# Editing an antibody Fv against a Helicobacter pylori protein

The target is putative Fe(2+) transport protein A from Helicobacter pylori.

Target sequence: MTLNEAIKDKTYEIVEIANCDEALKKRFLSFGIHEGVQCTLLHSSMKKATLSIKINRIQVALRSHEAQYLIIKESAQE

Starting Fv, numbered sequentially along each chain: VH: QVQLQESGPGLVKPSQTLSLTCSFSGFSLSTLGSTVGWIRQPSGKGLEWLAHIYHVDLKFYNPSLKSRLTISKDTSKNQVSLKITSVTAADTAVYFCARTNPANWGLDSWGQGTLVTVSS VL: DIQMTQSTSSLSASVGDRVTITCRASQSIDELLNWYQQKPGKAVKLLIYWADDLQSGVPSRFSGSGSGTDYTLTISSLQQEDFATYFCQQTYTEEYTFGQGTKLEIK

Predicted structure:
Amino acid sequence: MTLNEAIKDKTYEIVEIANCDEALKKRFLSFGIHEGVQCTLLHSSMKKATLSIKINRIQVALRSHEAQYLIIKESAQE
Amino acid sequence: QVQLQESGPGLVKPSQTLSLTCSFSGFSLSTLGSTVGWIRQPSGKGLEWLAHIYHVDLKFYNPSLKSRLTISKDTSKNQVSLKITSVTAADTAVYFCARTNPANWGLDSWGQGTLVTVSS
Amino acid sequence: DIQMTQSTSSLSASVGDRVTITCRASQSIDELLNWYQQKPGKAVKLLIYWADDLQSGVPSRFSGSGSGTDYTLTISSLQQEDFATYFCQQTYTEEYTFGQGTKLEIK
């Protein structure tokens, strides 16, 4: 499933970054996004085509078309 | 608290290179997704975005000025610099630096600006 | 390149008036639009992000609306301190662009 399909207040692990252009890969790196990192969906807006996530205690915003390249699984936490 | 301050030469002769430095405190450029950028405003005119840079050396430039602009950073000094080559009177403006907030992409902290005049 | 147009360069109003400032994008920008306030001698201030979200510390008399290409900033009851120049800005792309600005003057 992609990050666009995440549920609010749930924590996920990023398992894959799908093939995208080099500028977007660098933007992901700038957010601390890489395989194995955990993130929590804070908010998503279909109207604004944006998602807000928490990574390393920092809130960052992604465009919905960016988030489609982030493949996730549910975190194995209690 | 977040603060940014521009420093520049004040006066530059035509055809020379304009160099600007933004010194900031209250945040680090290594903060995830943050950028520092440059905006200018000629007297009595609007705002023109020039460039911004991420800590991962990802840079974006105003397409109409890209051939004359170079943005760079010194993370250890909390500084971001801009160079504009081959200046003319059209480059006379107040130059601002500002931070983009990665949570909403707003320019939520601006310096007070520094006036640069291009004159013979 | 996305052009932002504020068709009104200046607007006169009185304290207590309801004021609307408009901004048009050359293409749809999916509500990725910010509003800024500029006063002489003061730092530029972010008012509204993503078309209708109020920045922390901004008075509730400021509001934003719009979709697609057409956006507005509204001041519901103008105060003395609101006389300033207002700029819209798109963040749909990394190559940001601003509107030309609308100067709000005392009548």

All structures and outcomes here are computed predictions, with no confirmation by experiment.

## Mutant 1

For predicted binding, is heavy-chain H55S+P102G an upgrade or a downgrade?

Result: A downgrade. In the starting design, heavy-chain His55 rests against target Ser30, and heavy-chain Pro102 shares a backbone hydrogen bond with target Ala61. The mutant cannot be placed reliably on the target, so its contacts are unknown.

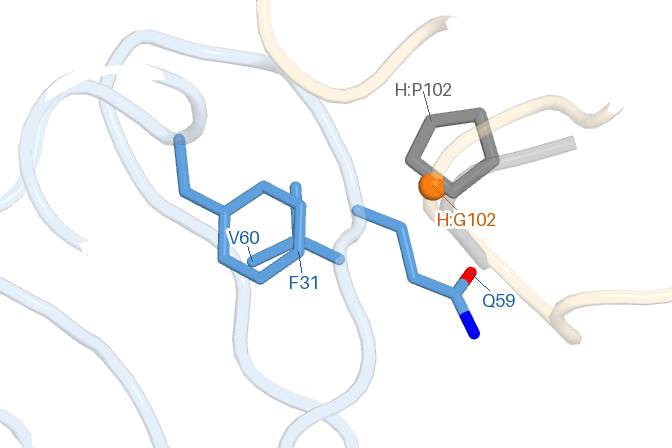
Heavy-chain P102G near target Phe31, Gln59 and Val60, with the old side chain gray, the new one orange and target residues blue. Each close-up shows one of several predicted models, with close polar atoms joined by dashes; the text goes by what most predictions agree on, which may be fewer bonds.

## Mutant 2

Does light-chain T91W+Y92D bring stronger predicted binding than the running best, still the starting design?

Result: No, it roughly matches. Both original residues hydrogen-bond to target Arg63 through their backbones. Light-chain Trp91 finds no steady partner, while Asp92 forms a salt bridge with that arginine. Light-chain Glu94 loses its bridge to target Arg27, perhaps offsetting the new one.

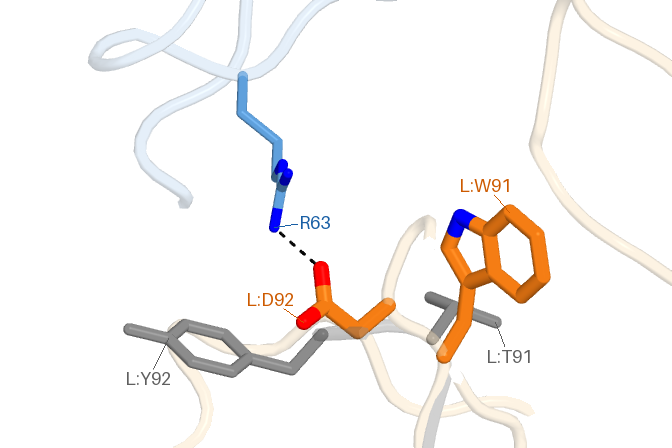
Light-chain T91W+Y92D beside target Arg63.

## Mutant 3

Is heavy-chain G33W+W105N predicted to bind more tightly than the running best?

Result: No, less tightly. Heavy-chain Gly33 normally bonds backbone to backbone with target Ser30, and heavy-chain Trp105 covers target Thr50, Ala61, Leu62 and Arg63. No dependable complex emerges, so crowding at one site and lost aromatic surface at the other are only possibilities.

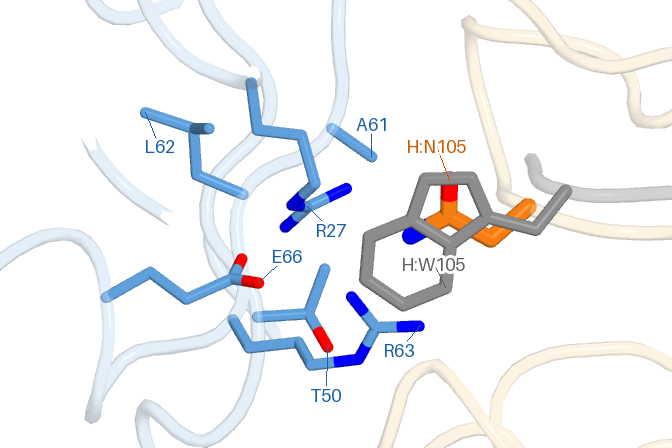
Heavy-chain W105N near target Thr50, Ala61, Leu62 and Arg63.

## Mutant 4

Predicted gain, loss or no change from heavy-chain G33T + light-chain T93Y?

Result: Loss. A branched side chain replaces the glycine bonded to target Ser30, and a ring replaces a threonine that only grazes target Arg63. The mutant's placement is too uncertain to show which matters.

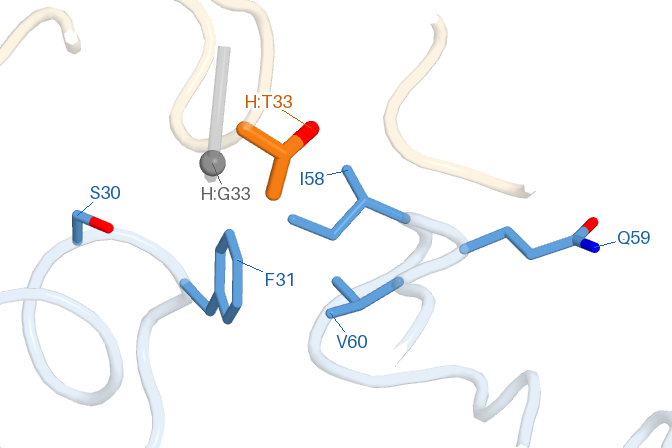
Heavy-chain G33T near target Ser30, Phe31 and Ile58.

## Mutant 5

Is predicted binding lower or higher after heavy-chain Y54D+H55L?

Result: Neither; essentially the same. Heavy-chain Tyr54 hydrogen-bonds to target Arg27 and leans on Ser30. The aspartate bonds to that serine instead, and the leucine touches it as histidine does, suggesting some tolerance in this pair.

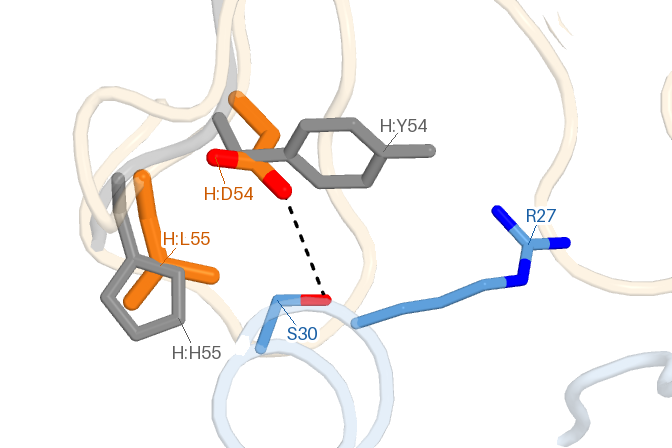
Heavy-chain Y54D+H55L beside target Arg27 and Ser30.

## Mutant 6

For modelled binding, is heavy-chain A103Y + light-chain L32D+D53W an upgrade or a downgrade?

Result: A large downgrade. Beforehand, heavy-chain Ala103 skims the target's Gln59–Ala61 strand, light-chain Leu32 meets target Thr50, and light-chain Asp53 pairs with target Lys48. Added bulk or altered charge could disturb these sites, but there is no trustworthy complex to inspect.

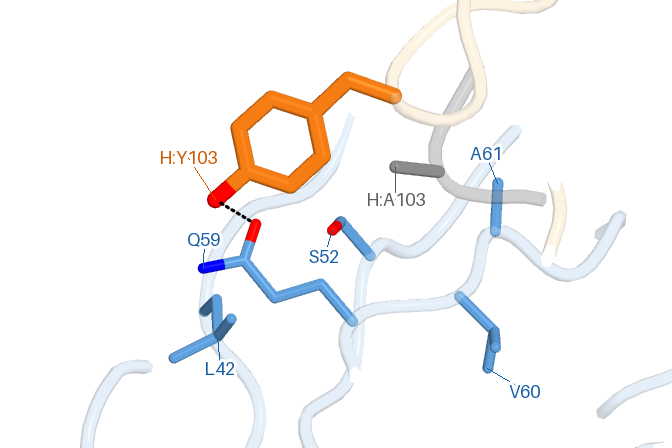
Heavy-chain A103Y near target Gln59, Val60 and Ala61.

## Mutant 7

Does light-chain E31Y+D52W bring stronger predicted binding than the running best?

Result: No, about the same. Light-chain Glu31 touches target Lys47, and light-chain Asp52 forms a salt bridge with target Lys48. Both new rings settle against target Met46 instead, the tyrosine also reaching Ala49. Nonpolar contact apparently compensates for the lost charge pair.

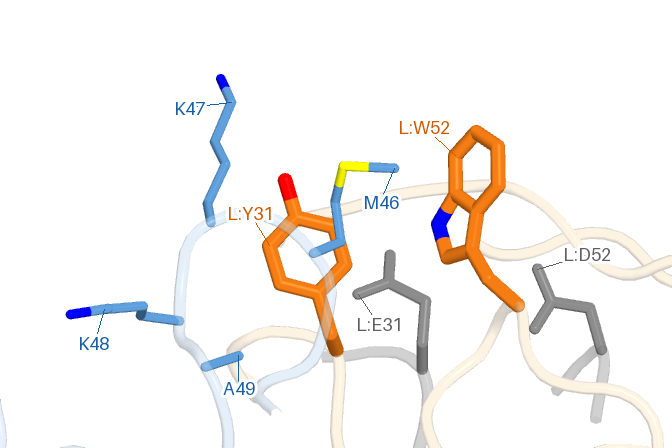
Light-chain E31Y+D52W beside target Met46, Lys47, Lys48 and Ala49.

## Mutant 8

Is heavy-chain V56R+L58W expected to bind more tightly than the running best?

Result: No, far less tightly. The original valine lies against Leu29 and Ser30 of a target helix, and the leucine against its Lys26 and Arg27. The mutant has no reliable placement; extra bulk and positive charge may suit this basic helix poorly.

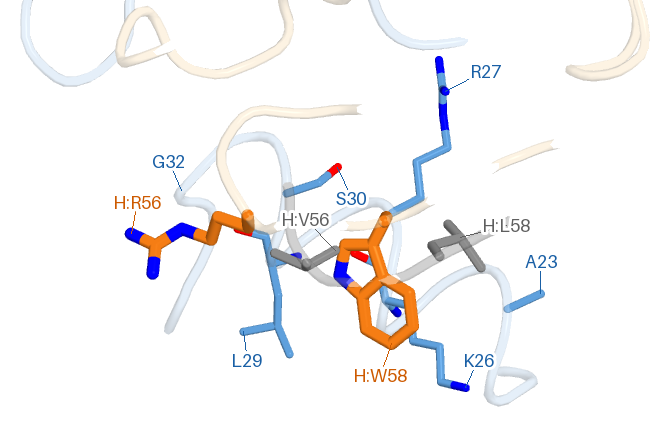
Heavy-chain V56R+L58W near target Lys26, Arg27, Leu29 and Ser30.

## Mutant 9

Predicted gain, loss or no change from heavy-chain W105F + light-chain Y92Q?

Result: Gain, making this the running best. Heavy-chain Phe105 keeps tryptophan's contacts with target Ala61, Leu62 and Arg63, while trading Thr50 for Arg27. Light-chain Gln92 retains the backbone hydrogen bond to target Arg63 and adds one to His65. The smaller ring may fit better between the target's helix and strand, though neither edit is tested alone.

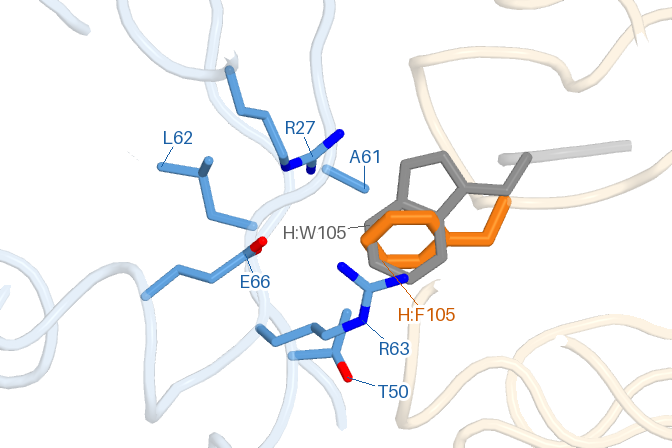
Heavy-chain W105F among target Arg27, Thr50, Ala61, Leu62 and Arg63.

## Mutant 10

Is computed binding lower or higher after heavy-chain F105W + light-chain D53E?

Result: Lower. The restored tryptophan hydrogen-bonds to the backbone of target Ala61 but lacks phenylalanine's contact with Arg27. Light-chain Glu53 loses aspartate's hydrogen bond to target His43. This fits a preference for phenylalanine, although either edit could contribute.

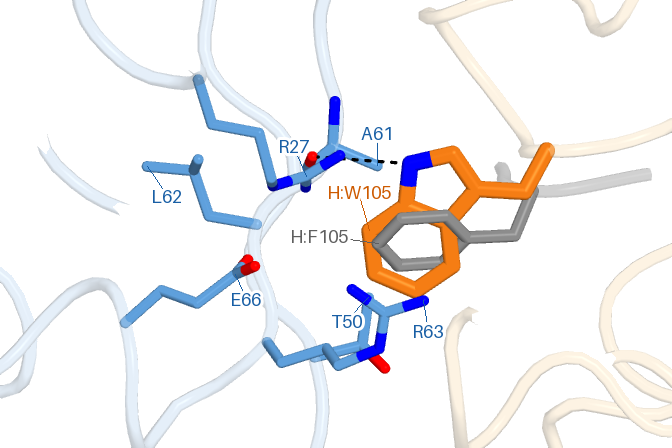
Heavy-chain F105W among target Arg27, Ala61, Leu62 and Arg63.

## Mutant 11

For predicted binding, is heavy-chain G33M + light-chain D30V an upgrade or a downgrade?

Result: A downgrade. In the running best, heavy-chain Gly33 only brushes target Ser30 and Phe31; methionine presses against both and reaches Ile58. Light-chain position 30 touches target Ala49 either way. Hydrogen bonds to target Lys26 and His65 disappear elsewhere, so the added bulk may shift the antibody.

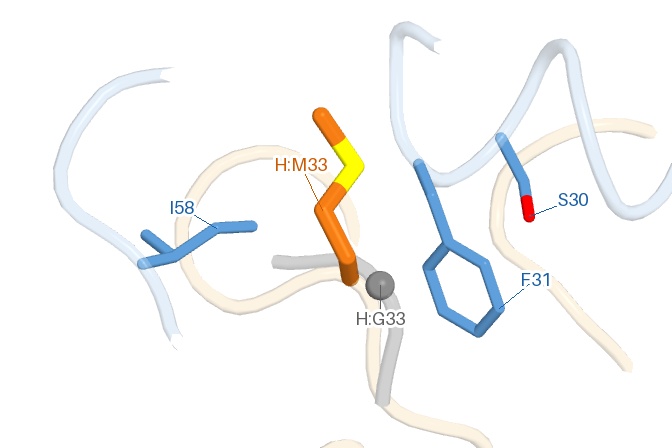
Heavy-chain G33M beside target Ser30, Phe31 and Ile58.

## Mutant 12

Does heavy-chain G33Y + light-chain D30I strengthen predicted binding over the running best?

Result: No, it weakens. Like methionine, tyrosine meets target Ser30, Phe31 and Ile58, while isoleucine keeps the Ala49 contact. Heavy-chain residues 56–58 lose contacts with target Ala23 and Lys26, suggesting that filling the space beside glycine disturbs the fit along the helix.

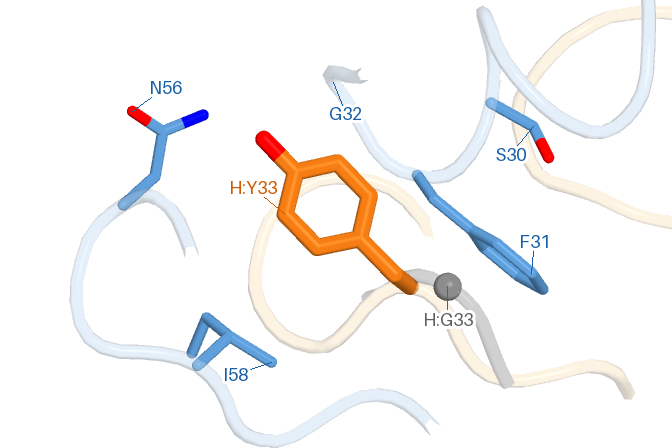
Heavy-chain G33Y near target Ser30, Phe31 and Ile58.

## Mutant 13

Is heavy-chain T35V + light-chain E31D predicted to bind more tightly than the running best?

Result: Yes, more tightly, and both edits carry forward. Heavy-chain position 35 has no lasting target contact before or after, and the shorter light-chain Asp31 largely withdraws from target Lys47. Heavy-chain Leu32 picks up target Asn56, while light-chain Gln92 loses its bond to target His65. These contacts do not readily explain the gain.

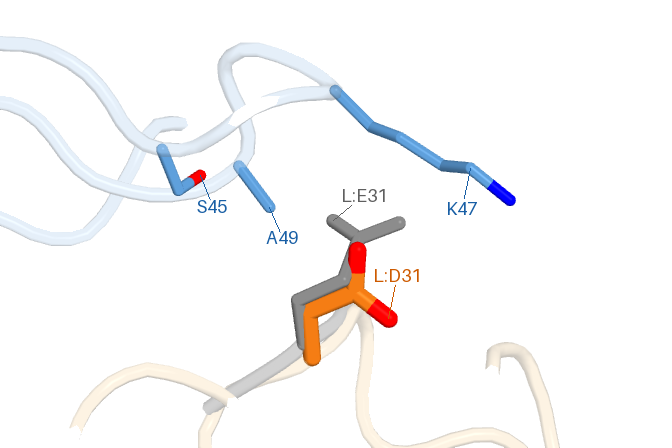
Light-chain E31D near target Ser45, Lys47 and Ala49.

## Mutant 14

Predicted gain, loss or no change from heavy-chain P102T + light-chain D53E+E95L?

Result: A slight gain, and all three edits join the running best. Heavy-chain Thr102 preserves proline's backbone bond with target Ala61, and adds contact with Phe31 and a hydrogen bond to the Gln59 backbone. Light-chain Glu53 gives up the hydrogen bond to target His43, and light-chain position 95 stays unengaged. Threonine, offering both a methyl and a hydroxyl, is a plausible but unproven contributor.

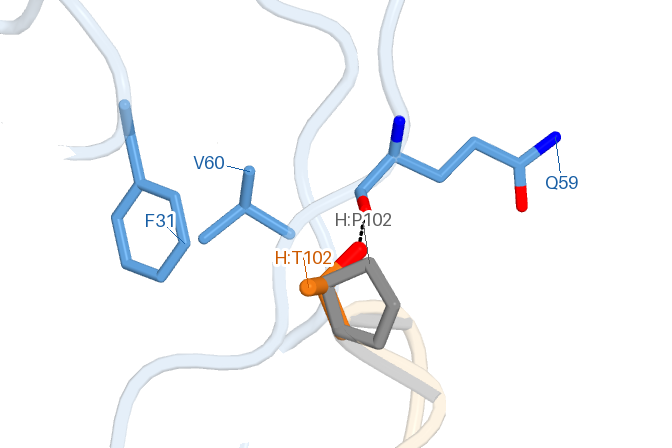
Heavy-chain P102T beside target Phe31, Gln59 and Val60.

## Mutant 15

Is modelled binding lower or higher after heavy-chain H55W + light-chain T91V?

Result: Neither, so the running best stands. Tryptophan keeps histidine's contact with target Ser30 and adds a hydrogen bond to its backbone, without evident net benefit. Valine, similar in shape to threonine, preserves the backbone bond to target Arg63.

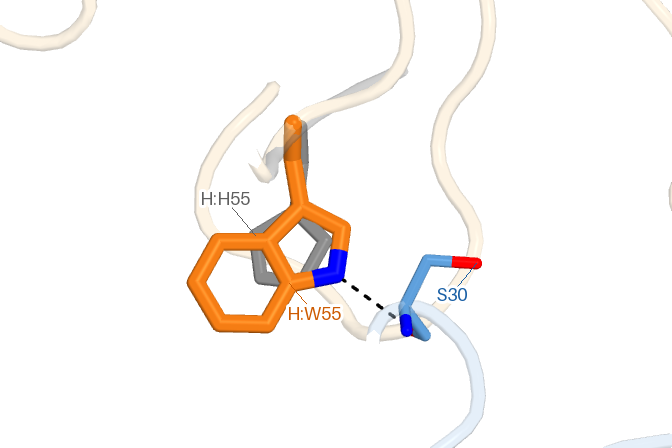
Heavy-chain H55W beside target Ser30.

## Mutant 16

For predicted binding, is heavy-chain T102G + light-chain E94D an upgrade or a downgrade?

Result: A downgrade. Glycine holds the backbone bond with target Ala61 but loses threonine's interactions with Phe31 and Gln59. Light-chain Asp94, like glutamate, pairs with target Arg63 near the like-charged Glu66. Removing threonine, which may also loosen the loop, seems the likelier cause.

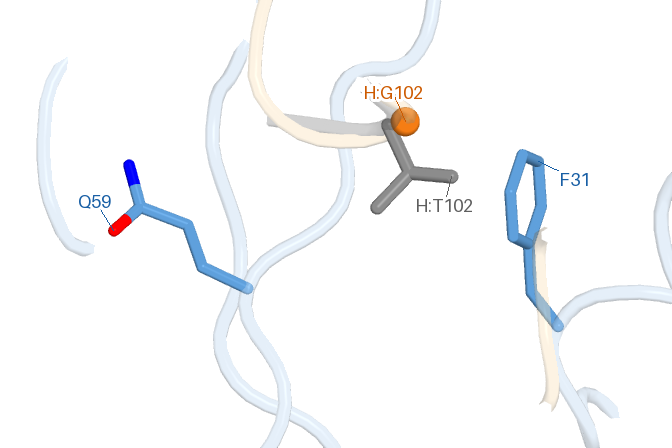
Heavy-chain T102G beside target Phe31 and Gln59.

## Mutant 17

Does light-chain D31Q+L32E bring stronger computed binding than the running best?

Result: No, weaker. Light-chain Leu32 sits against target Thr50 and Arg63, whereas glutamate offers only a hydrogen bond to that threonine. Light-chain position 31 merely shifts a faint contact from target Lys47 to Met46. A charge may be costly where leucine supplies nonpolar contact.

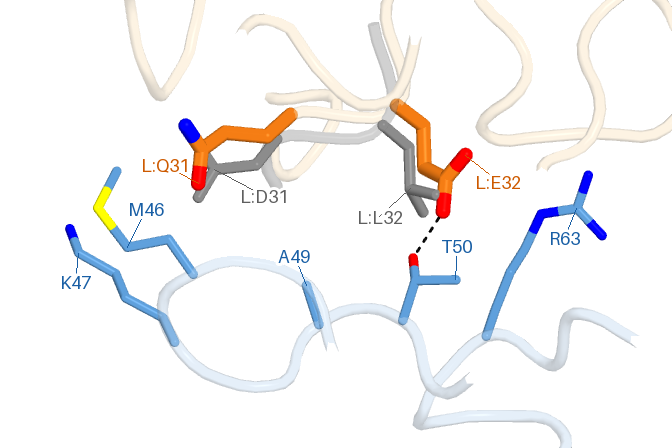
Light-chain D31Q+L32E near target Met46, Lys47, Thr50 and Arg63.

## Mutant 18

Is heavy-chain G33Y + light-chain L32E+Q92R expected to bind more tightly than the running best?

Result: No, far less tightly. Tyrosine contacts target Ser30, Phe31 and Ile58 but forfeits glycine's backbone bond to the serine. Glutamate again exchanges leucine's packing for a hydrogen bond to target Thr50. Arginine makes the same backbone bonds to target Arg63 and His65 as glutamine does in the running best. The first two edits each appear in earlier losses, so their costs may accumulate.

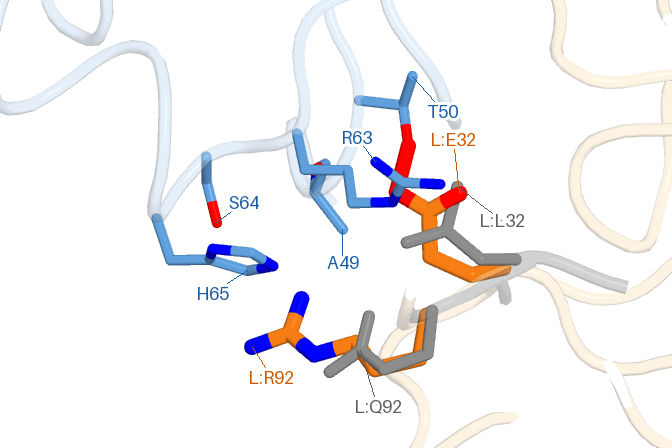
Light-chain L32E+Q92R near target Thr50, Arg63 and His65.

## Mutant 19

Predicted gain, loss or no change from heavy-chain Y54E + light-chain D30L+W50T?

Result: A large loss. Light-chain Trp50 spreads over target His43–Ser45 and Thr50–Ser52, a surface threonine scarcely reaches. Heavy-chain Glu54 swaps tyrosine's hydrogen bond and ring contacts for a salt bridge with target Arg27, and light-chain Leu30 has less contact than aspartate with target Ala49. Losing two aromatic surfaces probably outweighs the new charge pair.

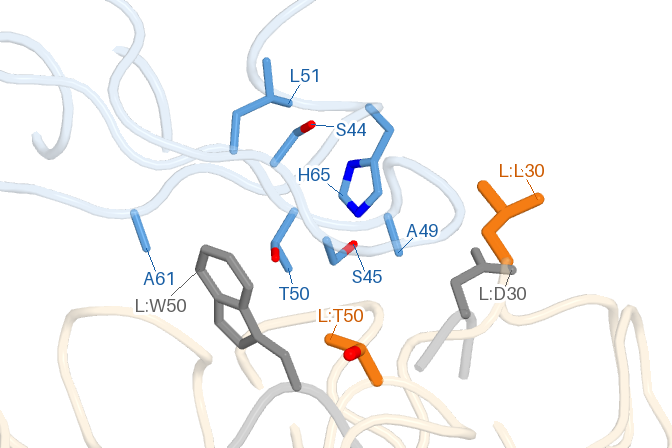
Light-chain D30L+W50T near target Ser44, Ser45, Ala49, Thr50 and Leu51.

## What does this target want from a binder?

The overall best is mutant 14, carrying heavy-chain T35V+P102T+W105F and light-chain E31D+D53E+Y92Q+E95L. Its predicted binding is far better than the starting design's, with moderate confidence in the modelled interface.

Final sequence: VH: QVQLQESGPGLVKPSQTLSLTCSFSGFSLSTLGSVVGWIRQPSGKGLEWLAHIYHVDLKFYNPSLKSRLTISKDTSKNQVSLKITSVTAADTAVYFCARTNTANFGLDSWGQGTLVTVSS VL: DIQMTQSTSSLSASVGDRVTITCRASQSIDDLLNWYQQKPGKAVKLLIYWADELQSGVPSRFSGSGSGTDYTLTISSLQQEDFATYFCQQTQTELYTFGQGTKLEIK

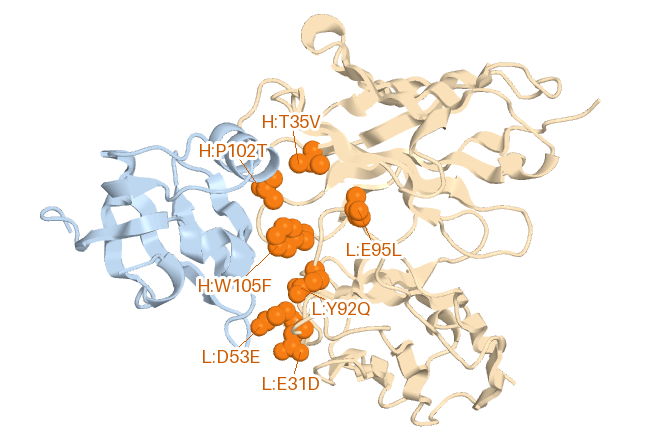
The final complex, with the target pale blue, the binder pale orange and side chains that differ from the start as orange spheres.

Along the target's Ala23–Phe31 helix, the predictions favor heavy-chain Gly33 for a close backbone approach, with aliphatic heavy-chain Val56 and Leu58 alongside. Heavy-chain positions 54 and 55 seem more tolerant. Between that helix and the target's Gln59–Arg63 strand, they favor a small hydrogen-bonding threonine at heavy-chain 102 and phenylalanine at 105.

On the light chain, they favor the broad Trp50 ring across the target's strands and nonpolar Leu32 against target Thr50. Target Arg63 is held by light-chain Glu94 and the backbones of light-chain residues 91 and 92.

The changes to avoid are enlarging heavy-chain Gly33, placing glycine at heavy-chain 102, adding bulk and positive charge at heavy-chain 56 and 58, making light-chain 32 acidic, and shrinking light-chain Trp50. Every mutant combines edits, so each of these preferences remains an inference.